Interviewer: The target is an addiction module antitoxin from Pseudomonadota, possibly a single domain of it: MPELEWSPKARAELLALIEYIADENPDAAQHLKDDIEVKAAKLPEHPKLYREGRVAGTREMIVTANYIVVYKETDAAVRILNVIHAAMQWPPV

The starting design is an 87-residue minibinder: SSEAKEVMLEILENPKDYYNFLKVAIKQLEKSGKEDSKAGKFFKKALKAVEKGEMPEELKKGAEEVIKQMSPEQLLKILKEYAASSQ

Computed backbone of the complex, before any changes:
Amino acid sequence: MPELEWSPKARAELLALIEYIADENPDAAQHLKDDIEVKAAKLPEHPKLYREGRVAGTREMIVTANYIVVYKETDAAVRILNVIHAAMQWPPV
Amino acid sequence: SSEAKEVMLEILENPKDYYNFLKVAIKQLEKSGKEDSKAGKFFKKALKAVEKGEMPEELKKGAEEVIKQMSPEQLLKILKEYAASSQ
Repeated sequence: MPELEWSPKARAELLALIEYIADENPDAAQHLKDDIEVKAAKLPEHPKLYREGRVAGTREMIVTANYIVVYKETDAAVRILNVIHAAMQWPPV
Repeated sequence: SSEAKEVMLEILENPKDYYNFLKVAIKQLEKSGKEDSKAGKFFKKALKAVEKGEMPEELKKGAEEVIKQMSPEQLLKILKEYAASSQ
């Protein structure tokens, strides 16, 4: 079966993002978390749905105008690599 | 905070991630004046081991006890800094 895997870095980035938003607006934070998880869960069935990313071999799932999930295809399905802000310089210099 | 503990334990299991994580964690504990805490001593011991090649299995097994004693606020602060760090 196709599998969705989260890198530890991406898990930390998601948690940090959600906690940052929840400090001001808990409902918005929960909505964003749910939206990311729902969209990410569809990636194994549609691994090429989103544009090729800034790093060769990756793709970038647009969640909102502000947030991007970076992922790649694996032999088993999909691995989430990062959760970043759209304006962020990524990969780091 | 249960999720924060899970994420931290997963980082410590992954050779690609734990060197940078340990450096960030030690720095954050130093900023908090907690470098000599049980967690600070654990992360320093772990960093020395990783610099020699890999984290010993005994330290991986002990990580749960150390992380369980850390406050949720401290765990999140470390993870936020790790998430923001460049590699």

Where do they meet?

Designer: Mainly along a target helix running from P8 to E19. From the binder's first helix, V7 lies against target R11 and A12, while E6 and E10 form salt bridges with R11. From its fifth helix, L76, K80, Y82 and A83 cover the target from K9 to E19, and its tail reaches target K9 and P92. All structures and binding changes here are computed predictions, unconfirmed by measurement. Each mutant is compared with the incumbent, the best design so far.

Interviewer: Binder A4, in the first helix, only grazes target L15. What effect does A4L have?

Designer: Predicted binding suffers, so the starting design stays. Leucine still only grazes L15, although binder V7 now reaches that residue. The larger side chain seems to add little useful contact, but that doesn't explain the loss.

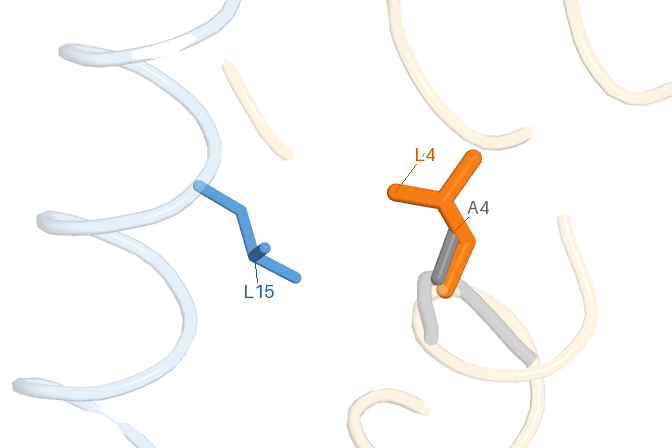
Binder A4L beside target L15, with the old side chain gray, the new one orange and the target residue blue. These views use one predicted model apiece and draw its polar contacts as dashes; the description keeps to bonds found in a majority of the models.

Interviewer: Binder A83, in the fifth helix, sits against target A12 and E13. Would A83I disrupt binding?

Designer: Yes, severely, according to the prediction, and alanine stays. The mutant has no reliable bound arrangement to inspect. Probably the helices approach so closely here that a methyl group fits and a branched side chain does not.

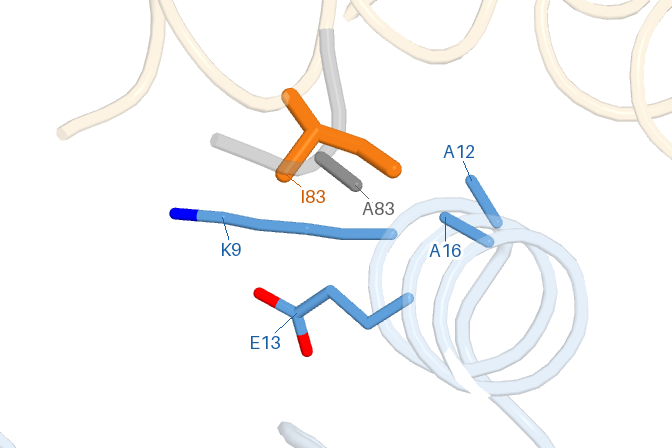
Binder A83I with target K9, A12, E13 and A16.

Interviewer: Binder Y82 rests on target K9 and A12, and S86, in the binder's tail, meets target P92. Is the binder improved by Y82E with S86L?

Designer: It appears not; predicted binding worsens sharply, and both swaps are dropped. The binder can no longer be placed with confidence. Trading an aromatic ring for a negative charge near target E13 could be costly, but I can't separate that from the leucine's effect.

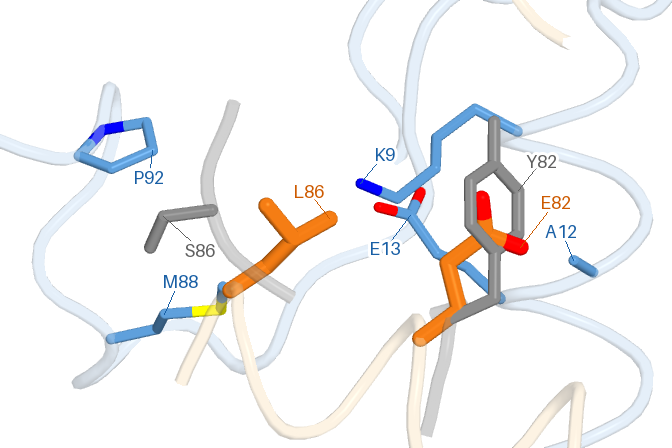
Binder Y82E and S86L, laid onto the earlier design's pose, with target K9, A12, E13, M88 and P92.

Interviewer: Binder E6 forms a salt bridge with target R11. How would E6W change engagement?

Designer: It weakens the modelled engagement, so glutamate stays. Tryptophan finds no lasting target contact, and binder E3 ends up near target E37, a like charge. The lost salt bridge is the likely cost, perhaps with some added repulsion.

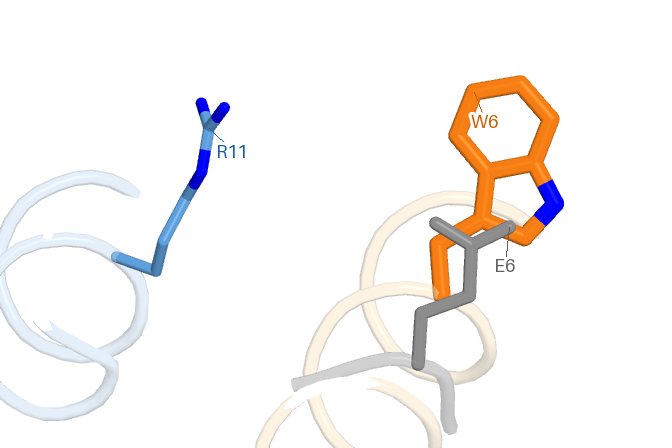
Binder E6W with target R11.

Interviewer: Back to binder A83, against target A12 and E13. What's the verdict on A83Q?

Designer: Unfavorable: much weaker predicted binding, so it is discarded. No dependable pose emerges. Glutamine is polar and flexible, isoleucine nonpolar and branched, and both fare badly, which points to size as the shared problem.

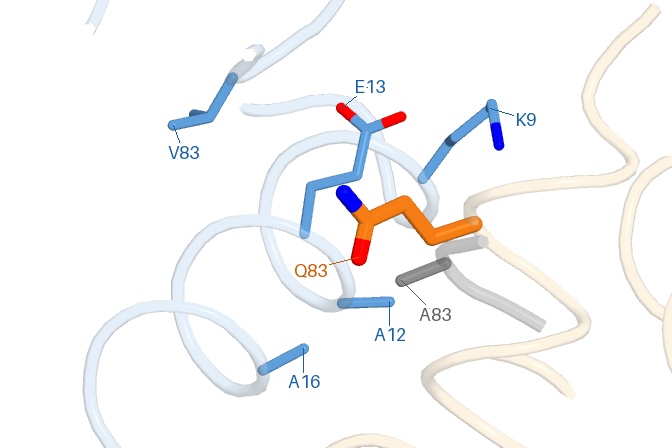
Binder A83Q with target K9, A12, E13, A16 and V83.

Interviewer: Binder V7 lies against target R11 and A12. Characterize the effect of V7I.

Designer: Predicted binding improves, and this mutant becomes the incumbent. Isoleucine keeps those contacts and extends to target L15. It has valine's branching plus one carbon, which plausibly fills nonpolar space between A12 and L15 without disturbing the existing fit.

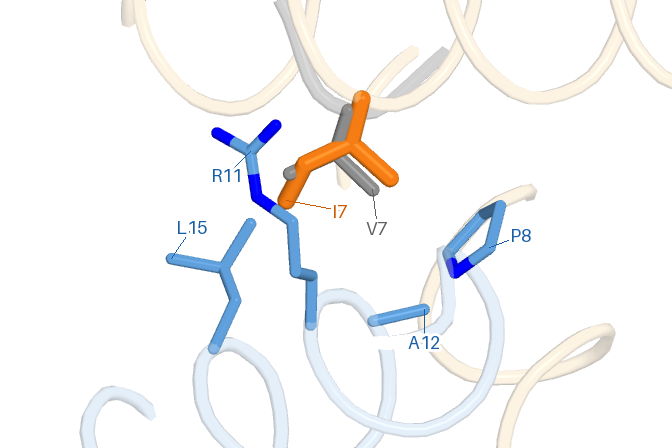
Binder V7I with target P8, R11, A12 and L15.

Interviewer: In that incumbent, binder I11 just brushes target P8. Would I11A disrupt binding?

Designer: No, predicted binding looks undisturbed, and the incumbent stands. Alanine settles against P8, as does binder I7. Binder E3 gains a salt bridge with target R11, while binder K16 nears the like-charged target K72. A smaller residue may allow a shift whose gains and costs cancel.

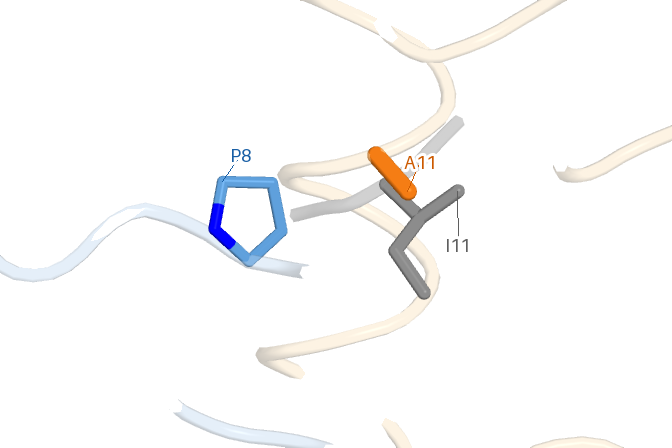
Binder I11A with target P8.

Interviewer: Binder A63, in the fourth helix, has no stable target contact, while binder S86 touches target P92. Do A63V and S86D together improve the design?

Designer: It appears not; computed binding worsens, and neither is kept. Valine stays off the target and aspartate still touches P92, so the contacts reveal neither the cause nor which swap is responsible.

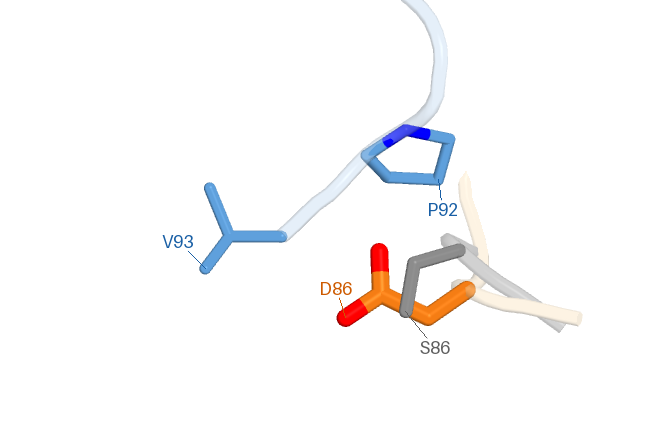
Binder S86D with target P92 and V93.

Interviewer: How would I11V change engagement, given binder I11's light touch on target P8?

Designer: It leaves predicted engagement about the same, so I11 remains. Valine skims P8 just as lightly. With alanine also tolerated, side-chain size seems to matter little here, at least among these nonpolar residues.

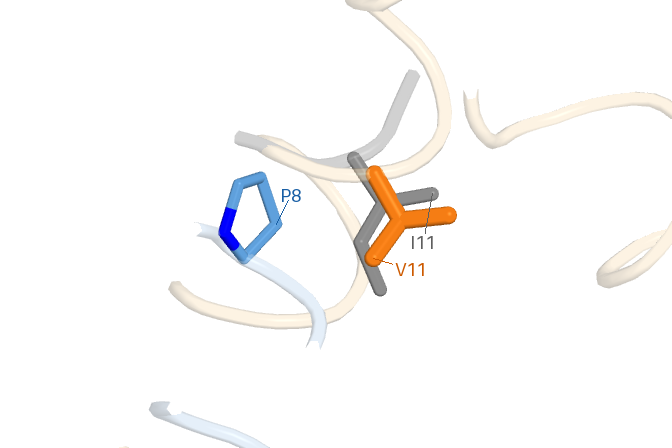
Binder I11V with target P8.

Interviewer: Binder I7 contacts target R11, A12 and L15. What's the verdict on I7Q?

Designer: Unfavorable: binding is expected to be far weaker, and isoleucine stays. The complex is too uncertain to read contacts from. Target A12, L15 and the hydrocarbon stem of R11 offer a greasy surface, where a buried amide would probably give up water without finding good hydrogen-bond partners.

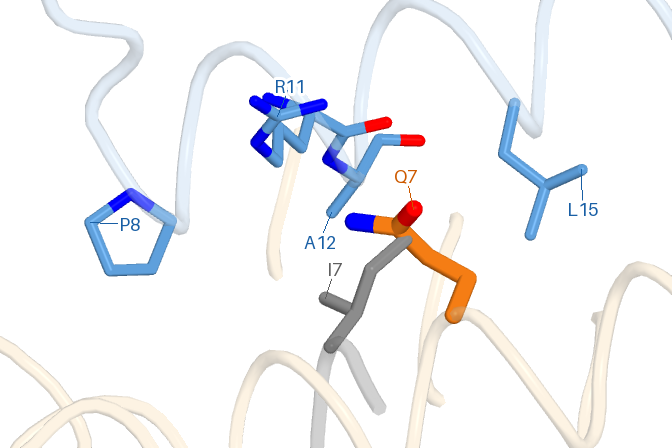
Binder I7Q with target P8, R11, A12 and L15.

Interviewer: Binder M55, in a loop, makes no lasting target contact, and L79, in the fifth helix, only skims target A12 and L15. What is the effect of M55F with L79V?

Designer: Binding improves in the prediction, and both swaps enter the incumbent. V79 sits snugly on target A12, while F55 stays off the target. Binder E3 gains a salt bridge with target R11 and contact with L15, binder K80 pairs with target E19, and binder Y82 loses its contact with A12. The shorter valine may let the helices seat better, but F55 could act through the binder's fold, so neither gets sole credit.

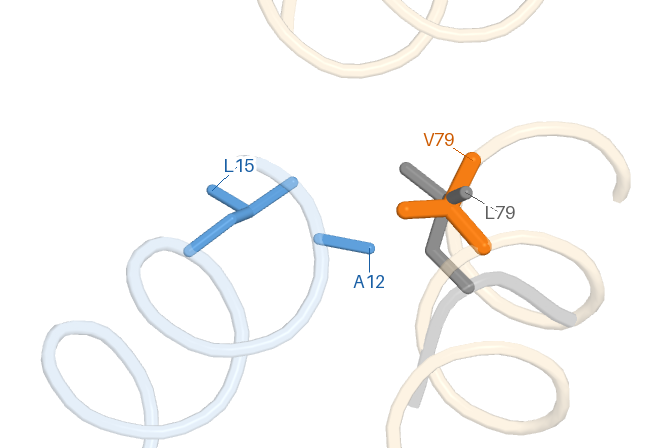
Binder L79V with target A12 and L15.

Interviewer: Binder A63 is still away from the interface. Would A63V alone disrupt binding?

Designer: No, modelled binding looks undisturbed, and the swap isn't adopted. Valine doesn't engage the target either. Binder Y82 regains target A12, and binder K80 loses its salt bridge with target E19, changes that seem either minor or offsetting.

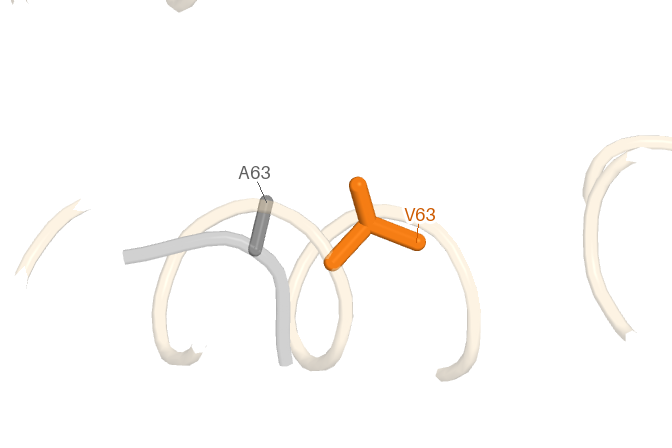
Binder A63V, with the old binder laid onto the new pose and no target residue near enough to draw.

Interviewer: And is the binder improved by S86D alone, where serine meets target P92?

Designer: It appears not; predicted binding hardly changes, so serine stays. Aspartate keeps the P92 contact, and binder Y82 again reaches target A12. A63V and S86D are thus each tolerated here, though together they set back an earlier incumbent. Either the combination or the different background could account for that.

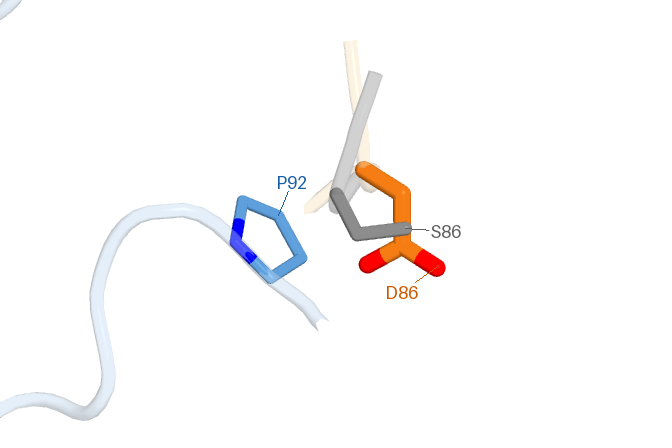
Binder S86D with target P92.

Interviewer: Binder S85, in the tail, has a backbone hydrogen bond with target K9. How would S85H alter engagement?

Designer: It is predicted to weaken engagement, so S85 is retained. The hydrogen bond survives, binder Y82 regains target A12, and binder K80 loses its bridge to target E19. Those same shifts accompany the neutral A63V, so they don't explain the decline. Histidine's bulk may suit this loop less well.

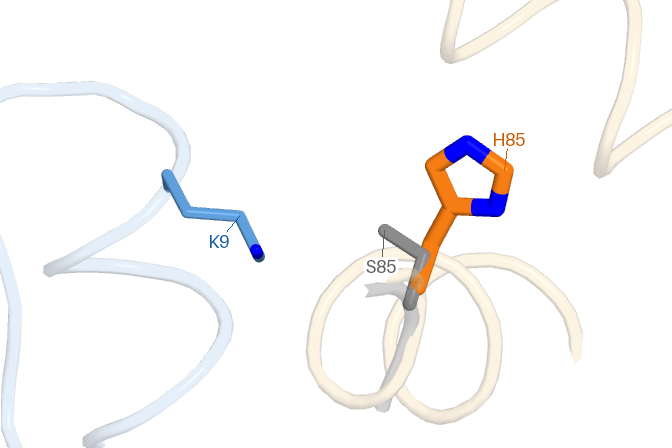
Binder S85H with target K9.

Interviewer: Binder E64, in the fourth helix, has no regular target partner, and binder S86 lies against target P92. What's the verdict on E64K with S86D?

Designer: Indifferent: no real change in computed binding, and the incumbent holds. K64 stays off the target and D86 keeps P92. Again binder Y82 picks up target A12 while the K80 salt bridge lapses. The charge reversal is probably too far from the site to matter.

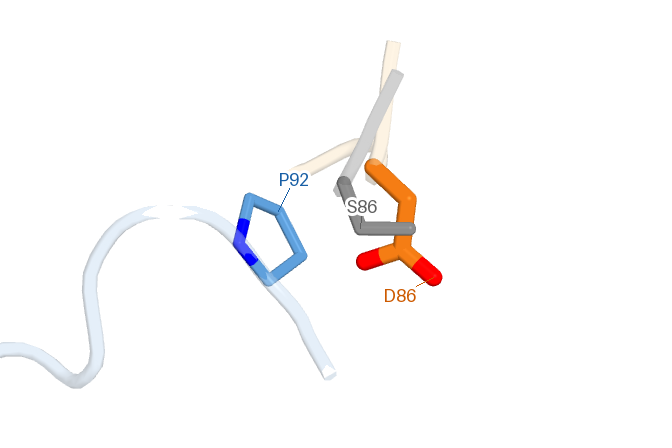
Binder S86D beside target P92.

Interviewer: Binder F42, in the third helix, has no settled target contact, while L76, in the fifth, leans on target L15 and E19. Characterize F42Q with L76M.

Designer: Predicted binding is essentially unaltered, and neither is carried forward. Q42 remains off the interface, and methionine covers the same target residues as leucine, with the same shifts at binder Y82 and K80. One medium-sized nonpolar side chain seems able to stand in for the other.

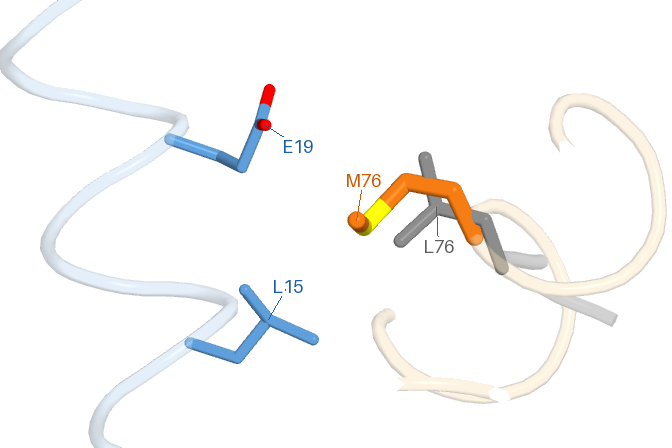
Binder L76M with target L15 and E19.

Interviewer: Binder L22, in the second helix, doesn't engage the target. Would L22A disrupt binding when paired with L76M, at that contact with target L15 and E19?

Designer: Yes, predicted binding is weaker, so the incumbent remains. M76 keeps those contacts, binder A22 has no steady one, and binder Y82 regains target A12. Since L76M is tolerated alongside F42Q, suspicion falls on L22A, which may loosen the binder's own packing, though no mutant isolates it.

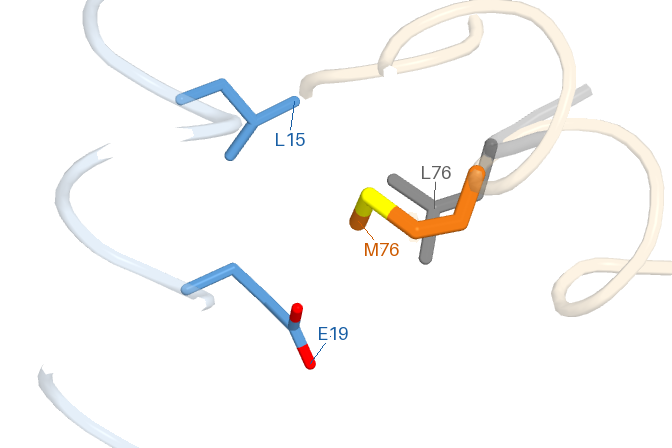
Binder L76M beside target L15 and E19.

Interviewer: Binder Y18 sits in a loop without a consistent target contact. Is Y18R an improvement?

Designer: It appears not; modelled binding worsens, and tyrosine stays. Arginine finds no stable partner either. Binder Y82 regains target A12 and the K80 bridge is lost, as in several neutral mutants, so the contacts leave this unexplained. Tyrosine may help support the binder's fold.

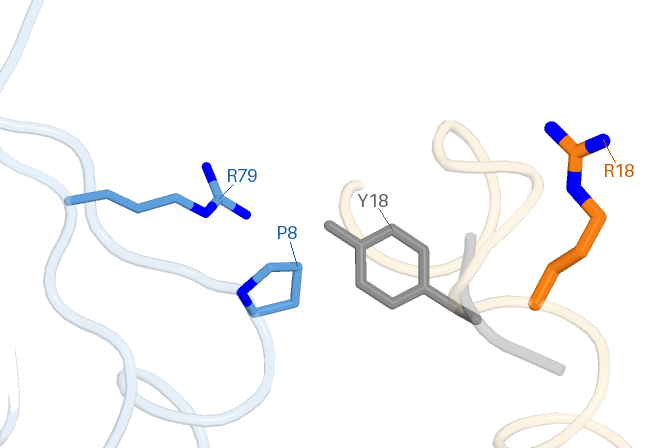
Binder Y18R with target P8 and R79.

Interviewer: Which design comes out best overall?

Designer: The one carrying V7I, M55F and L79V. Its predicted binding is far better than the starting design's, and its interface is modelled with confidence: SSEAKEIMLEILENPKDYYNFLKVAIKQLEKSGKEDSKAGKFFKKALKAVEKGEFPEELKKGAEEVIKQMSPEQLLKIVKEYAASSQ

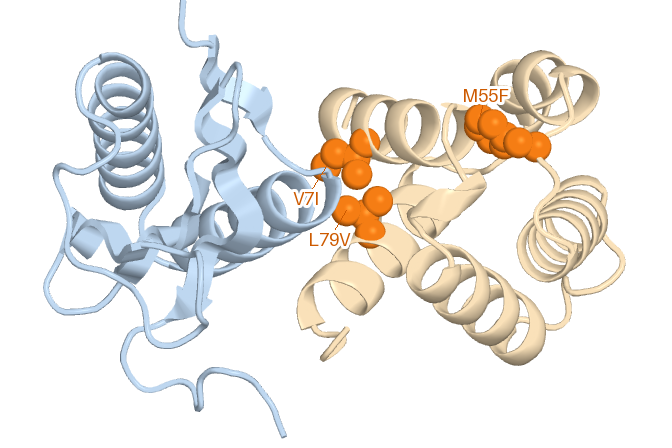
The whole final complex, with the target pale blue, the binder pale orange and side chains that differ from the start as orange spheres.

Interviewer: So what does this target want from a binder?

Designer: The predictions favor a close nonpolar fit around target A12 and L15. On the binder, that means isoleucine at 7, a small alanine at 83, and leucine or methionine at 76. Valine at 79 is favored in combination with F55.

Around that center, they favor acidic residues facing target R11, with binder E3, E6 and E10 all taking part and direct support for keeping E6. Binder Y82 and S85 hold target K9. The bridge from binder K80 to target E19 looks dispensable, and binder positions 11 and 86 allow some variation.

They argue against enlarging binder A83, putting a polar side chain at 7, or combining Y82E with S86L, and less strongly against added bulk at 4 or 85. Binder Y18, and probably L22, are also best left alone, even though neither holds the target directly.